Target, an EthD domain-containing protein: MSTSESSSSPGKWTNGIKLSIYFKKKDALNDEQFSQYYANIHAALAGPVLLRHGCISYTQFHCMSDKARPSVATIFGPDALSPHNPMQVMPYDGCSSFVFASLQDAQGFFKDPETVSVLASDSLTFTDPATMQVTIGYELVAIHDGHAQHN

Starting minibinder, 69 residues: MKFNFSFDFTAEALDETYEKAMDYLEKSYRKSVEKEYGKEEAEKEVKELKKMYKEFYKLFKKLLEEEEQ

The site was largely helical. Binder helix 1 lay against target Leu45, Pro48, Glu114 and Ser121, helix 2 ran along target Gln33, Tyr37 and Ile41, and the binder's phenylalanine-rich N-terminal loop reached target Phe110, Leu124 and Pro129. All structures and effects were computed, and none was measured by experiment. Each mutant carried substitutions in the binder and was compared with the baseline, the best design up to that point.

Where Phe60 was changed to Tyr, predicted affinity slipped. On helix 2, Phe60 had rested against target Leu29, Tyr37 and Thr125, and the tyrosine kept only Leu29 and Thr125. Binder Tyr53 gained a hydrogen bond to target Asp122, but contacts fell away in the loop and helix 1. A hydroxyl on the rigid ring may have been hard to accommodate.

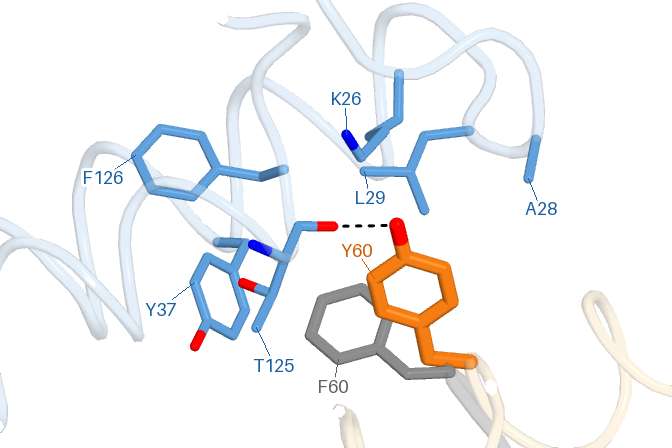
Phe60 to Tyr, with the old side chain gray, the new one orange, and target residues including Leu29, Tyr37 and Thr125 blue. Dashes in these pictures mark polar contacts in a single prediction; the description keeps to bonds found in a majority of the models.

Introduced into the baseline, Met52 to Phe produced a large loss in predicted binding. Met52, on helix 2, had lain against target Asn40 and Ile41, whereas the mutant could not be placed reliably on the target. A flexible chain probably fitted where a broad ring could not.

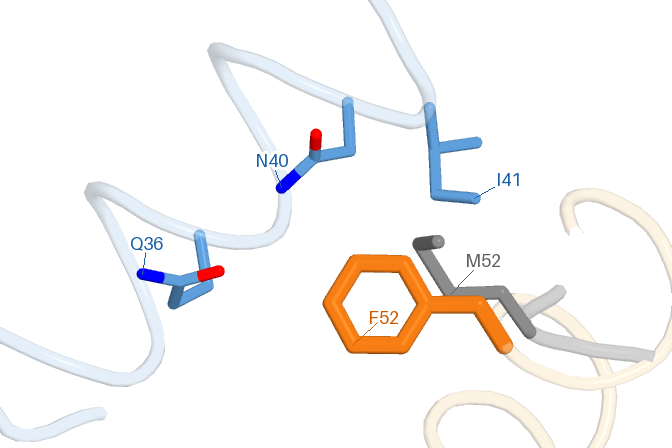
Met52 to Phe beside target Gln36, Asn40 and Ile41.

Leu49 to Arg was expected to weaken binding. This helix 2 leucine had covered target Ile41 and Ala44. Arginine kept the latter and hydrogen-bonded to target Asn40, but both it and binder Phe56 lost target Ile41. The polar bond apparently did not repay the lost nonpolar packing.

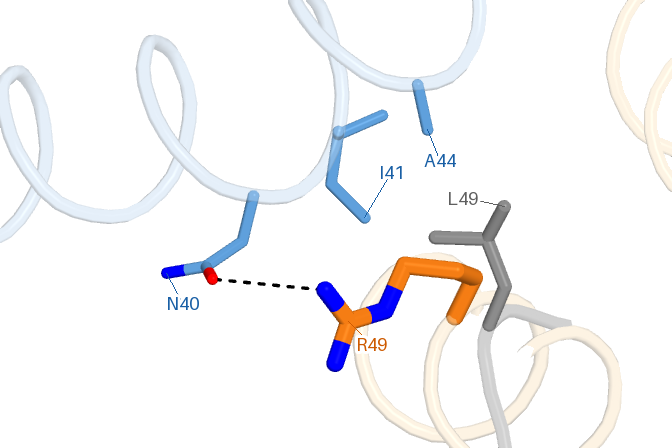
Leu49 to Arg with target Asn40, Ile41 and Ala44.

Bearing Thr17 to Ser, Leu49 to Phe and Met52 to Val, the binder was predicted to bind less strongly. Phe49 added target Leu45 to the leucine's contacts. However, Ser17 on helix 1 only grazed target Ser121, where threonine had packed, and Val52 lost target Asn40 and hardly reached Ile41. The shorter side chains may have left gaps, though no substitution was isolated.

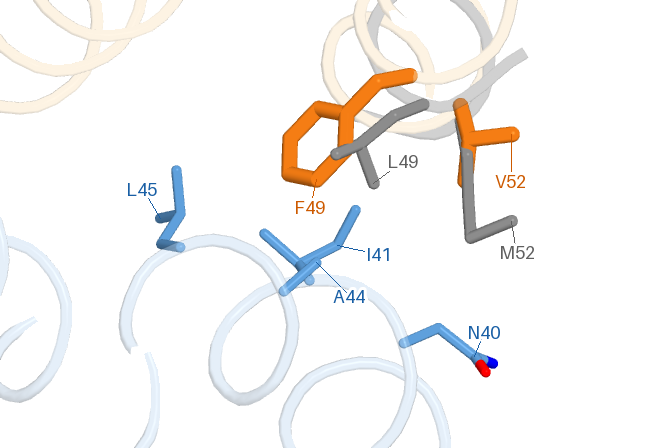
Leu49 to Phe and Met52 to Val against target Asn40, Ile41, Ala44 and Leu45.

For the Tyr24 to Ser mutant, computed binding strength grew. The helix 1 tyrosine had touched target Leu45, Pro48, Val49, Glu114 and Val118 and hydrogen-bonded to the Leu45 backbone. Serine made just a hydrogen bond to target Glu114, but binder Thr17, Ala21 and Ser28 gained packing against target Asp122, Leu45 and Pro48, respectively. Removing the ring seemingly let the whole helix settle. Ser24 entered the baseline.

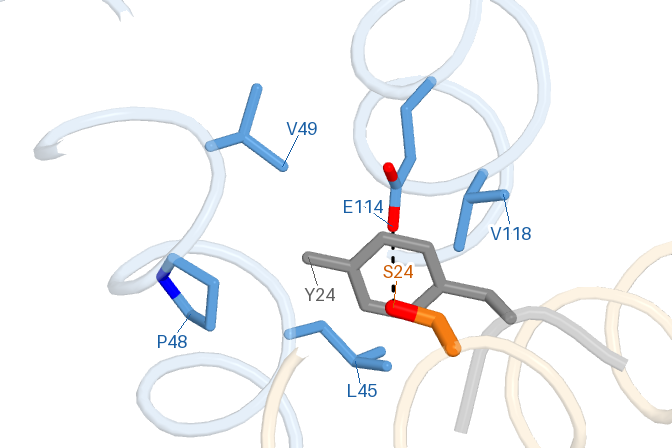
Tyr24 to Ser among target Leu45, Pro48, Val49, Glu114 and Val118.

Next came Phe60 to Gln. It made little difference to predicted binding. Glutamine exchanged the ring's packing on target Leu29, Tyr37 and Thr125 for hydrogen bonds to the Thr125 backbone and side chain, while binder Phe56 regained target Ile41. The trade looked even, and the baseline kept Phe60.

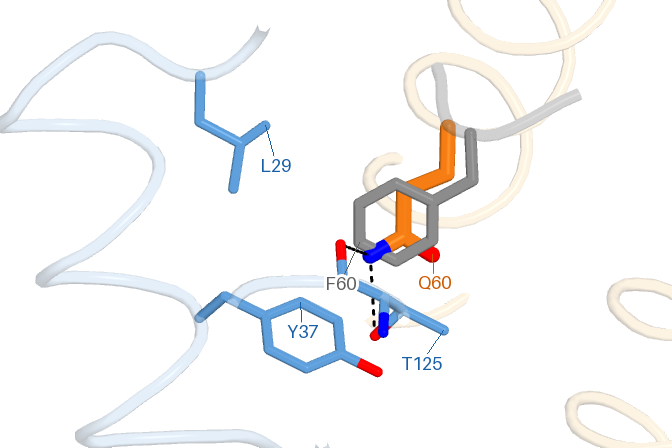
Phe60 to Gln near target Leu29, Tyr37 and Thr125.

Where Phe3 to Tyr, Ser24 to Tyr and Phe60 to His were made together, modelled affinity fell sharply. Neither residue at loop position 3 held a steady contact, and His60 lost target Leu29. Tyr24 again bonded to the target Leu45 backbone, while binder Ala21 and Ser28 lost their recently gained packing. This fitted the idea of a ring propping up helix 1, although the other substitutions could have contributed.

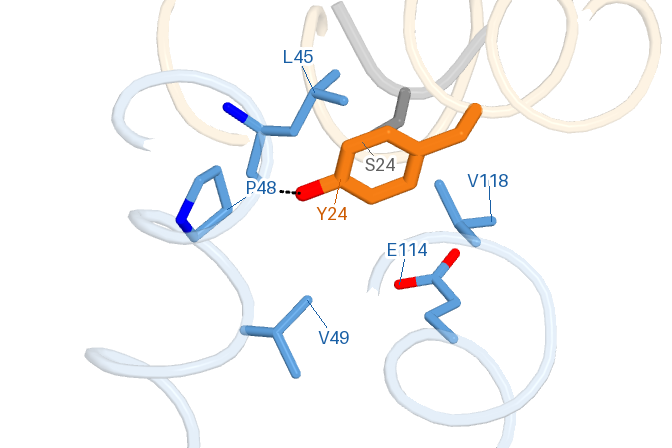
Ser24 to Tyr with target Leu45, Pro48, Val49, Glu114 and Val118.

Introduced into the baseline, Phe7 to Val produced no net change in predicted binding. The loop phenylalanine had leaned on target Pro129, and valine found no lasting partner. That contact appeared dispensable, but the substitution was not carried forward.

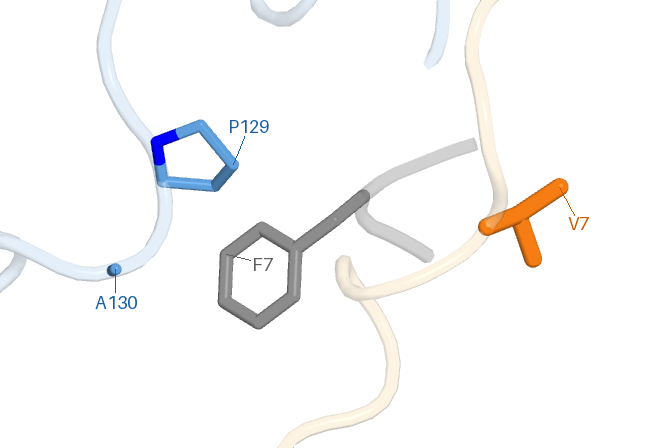
Phe7 to Val near target Pro129 and Ala130.

Phe5 to Leu, Phe9 to Leu and Ser24 to Tyr were together expected to weaken binding greatly. In the loop, position 5 lost its faint touch on target Pro129, and Leu9 only brushed target Leu124 and Thr125, where phenylalanine had packed. Tyr24 bonded to the target backbone at Leu45 and Val49, yet binder Ser28 again lost target Pro48. The loop and helix effects could not be separated.

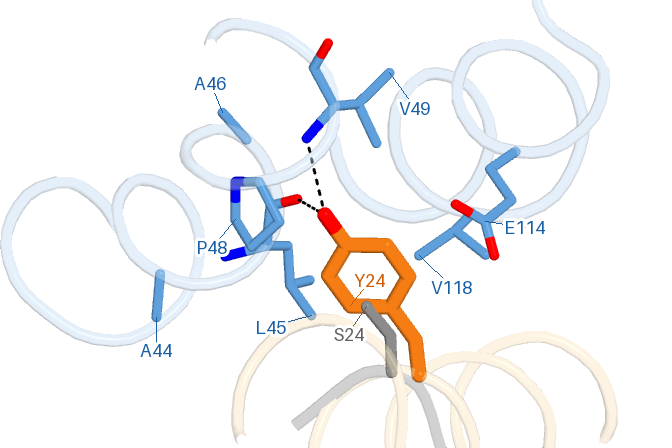
Ser24 to Tyr beside target Leu45, Pro48, Val49 and Glu114.

Bearing Leu14 to Met, Ser28 to Glu and Tyr29 to Arg, all on helix 1, the binder was predicted to bind far less strongly. Leu14 had skimmed target Thr125, Ser28 had met target Pro48, and Tyr29 had covered target Ala44. No dependable model of the mutant complex emerged. Placing charges against nonpolar surface, with a new acid near target Glu114, was one plausible cause.

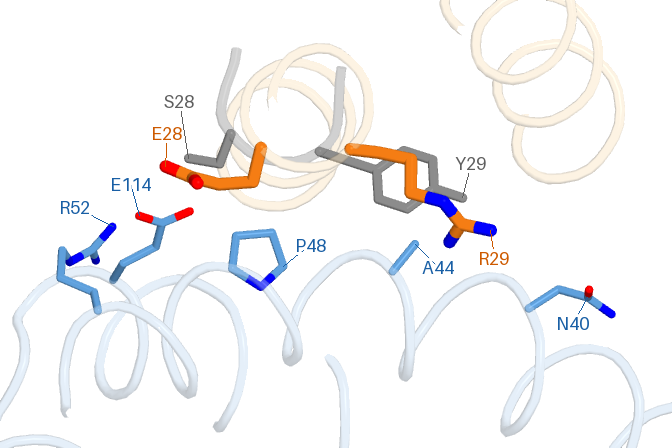
Ser28 to Glu and Tyr29 to Arg, laid onto the earlier design's pose, with target Ala44, Pro48, Arg52 and Glu114.

For the Phe56 to Arg mutant, computed binding strength shrank severely. Phe56 had sat on helix 2 against target Gln33, Gln36 and Tyr37, and with arginine the binder had no well-defined placement. As a lone substitution, it suggested that this patch needed a flat, uncharged face that arginine could not supply.

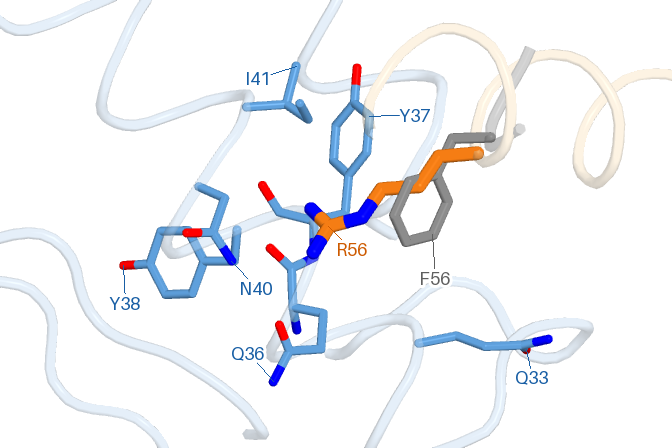
Phe56 to Arg, overlaid on the earlier design's pose, near target Gln33, Gln36, Tyr37 and Ile41.

Ser32 to Met followed. It helped predicted binding. Serine on helix 1 had reached only target Pro48, whereas methionine spread across target Gly47, Pro48 and Leu51. No other contacts changed, so the gain probably came from the longer side chain covering more nonpolar surface. Met32 joined Ser24 in the baseline.

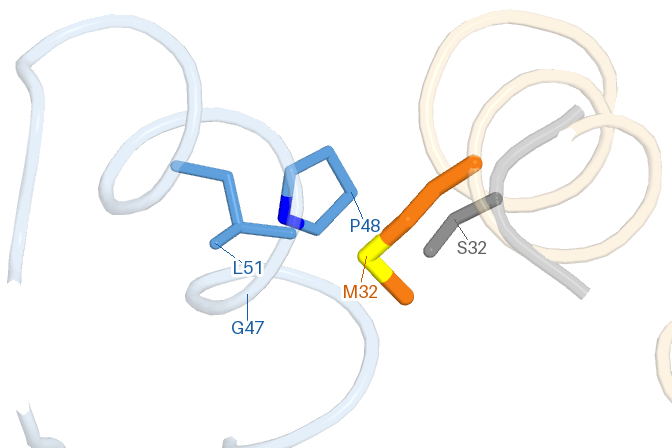
Ser32 to Met against target Gly47, Pro48 and Leu51.

Where Ala21 was changed to Ser, predicted affinity was essentially preserved. Both small side chains on helix 1 touched target Leu45, and the hydroxyl found no hydrogen bond across the interface. Ala21 stayed.

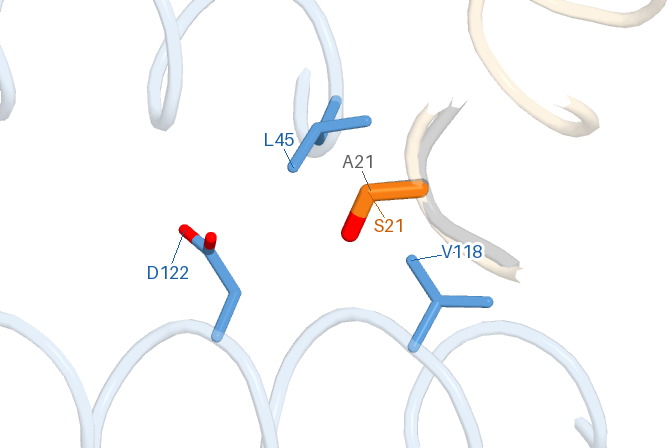
Ala21 to Ser with target Leu45, Val118 and Asp122.

Introduced together, Ser24 to His, Phe56 to Tyr and Glu67 to Val produced a loss in modelled binding. His24 kept the hydrogen bond to target Glu114 and added contacts with target Leu45 and Val118, but binder Ser28 lost its own bond to that glutamate. Tyr56 bonded to the target Gln33 backbone and gave up target Gln36. Late in helix 2, Val67 lost a marginal contact with target Ala28. Extra bulk at 24 or 56 may have been responsible.

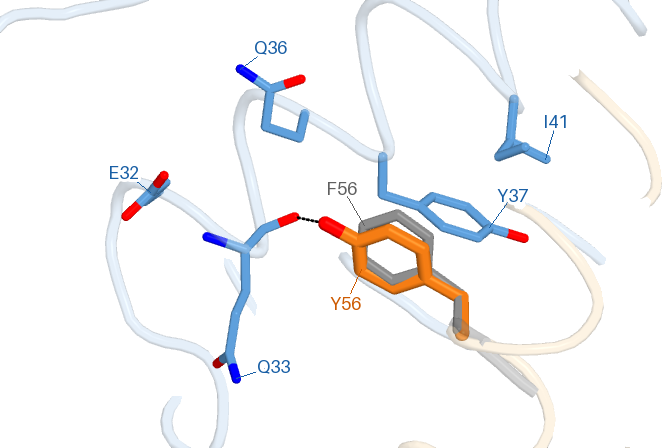
Phe56 to Tyr beside target Gln33, Gln36 and Tyr37.

Ser24 to Tyr, Met32 to Ser and Met52 to Glu were expected to weaken binding substantially. The first two undid the earlier gains: binder Thr17, Ala21 and Ser28 lost packing, and position 32 no longer reached target Gly47 or Leu51. Glu52 retained methionine's contacts and added a hydrogen bond to target Asn40, so its own effect remained unclear.

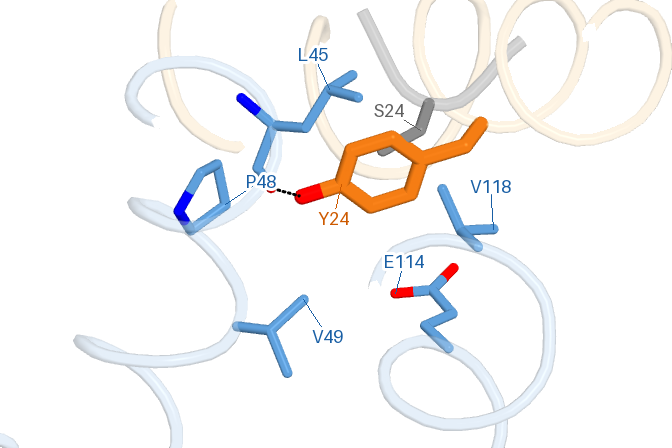
Ser24 to Tyr facing target Leu45, Pro48, Val49, Glu114 and Val118.

Bearing Phe9 to Met, the binder was predicted to bind with about unchanged strength. Methionine held target Leu124 but let go of target Thr125. A long nonpolar chain seemed an adequate stand-in for the loop's ring, and the baseline retained Phe9.

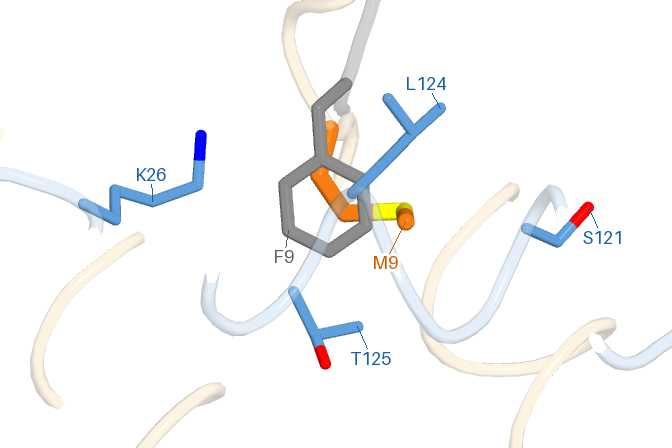
Phe9 to Met near target Leu124 and Thr125.

For the mutant combining Lys2 to Phe, Tyr53 to Leu and Leu63 to Ile, computed binding strength grew. Lys2 had made no stable contact, whereas Phe2 lay against target Phe110, Thr115 and Ala120, and neighbouring Phe3 picked up target Met132. On helix 2, Leu53 kept target Tyr37 and Ile41, and Ile63 kept target Ala28. Binder Thr17 lost target Asp122. The loop changed most visibly, but that did not establish it as the cause. All three substitutions entered the baseline.

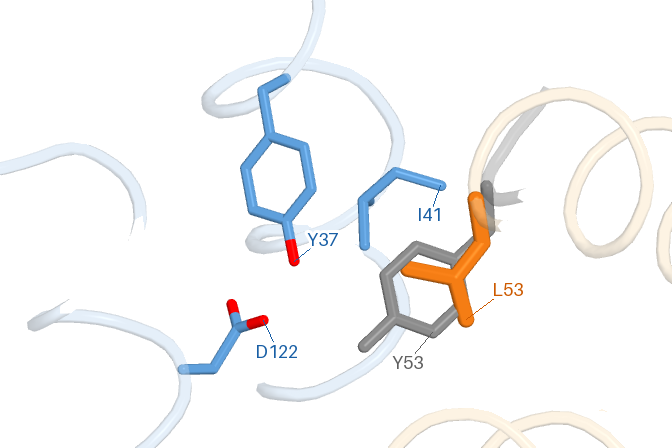
Tyr53 to Leu with target Tyr37, Ile41 and Asp122.

Then came Phe2 to Asp. It left predicted binding about the same. Aspartate lost all of the ring's contacts, and binder Phe3 left target Met132. That packing therefore seemed unnecessary, and the preceding gain may have owed more to Leu53 or Ile63, though their contacts did not explain it. Phe2 was kept.

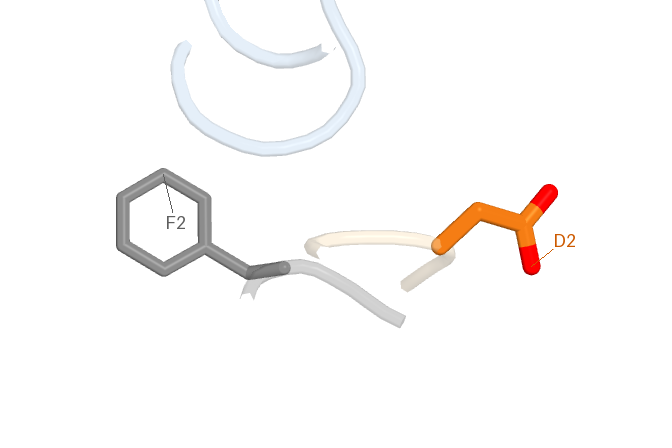
Phe2 to Asp, with the old binder laid onto the new pose and no target residue close enough to draw.

The best design carried Lys2 to Phe, Tyr24 to Ser, Ser32 to Met, Tyr53 to Leu and Leu63 to Ile. It was predicted to bind far better than the start, with a confidently modelled interface.

Final sequence: MFFNFSFDFTAEALDETYEKAMDSLEKSYRKMVEKEYGKEEAEKEVKELKKMLKEFYKLFKKILEEEEQ

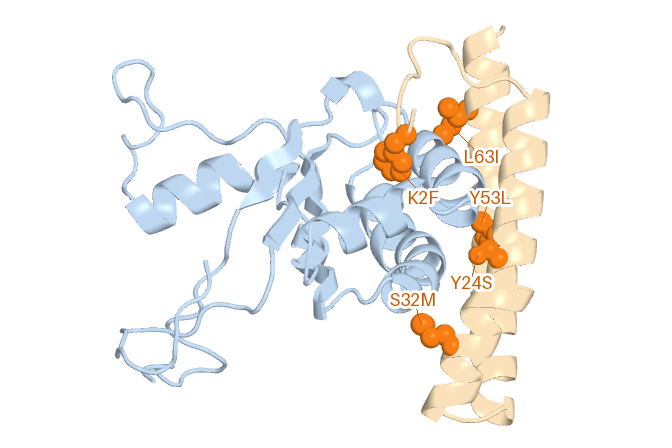
The whole final complex, with the target pale blue, the binder pale orange and side chains that differ from the start as orange spheres.

Overall, the predictions favored two helices fitted closely onto mostly nonpolar target surface. On binder helix 1, they preferred a small serine at 24, bonding to target Glu114, and a long nonpolar methionine at 32, covering target Gly47, Pro48 and Leu51. On helix 2, they favored leucine over arginine at 49, flexible methionine at 52 against target Asn40 and Ile41, and phenylalanine at 56 against target Gln33, Gln36 and Tyr37. Binder Leu53 and Ile63 were supported only as part of a combination. Position 60 accepted either phenylalanine packing or glutamine hydrogen bonds at target Thr125, and the loop tolerated single substitutions at 2, 7 and 9.

The predictions disfavored tyrosine at 24 or 60, phenylalanine at 52 and arginine at 56, and, less certainly, charges at 28 and 29. A side chain's extra contacts did not ensure stronger predicted binding, particularly when its neighbours lost theirs.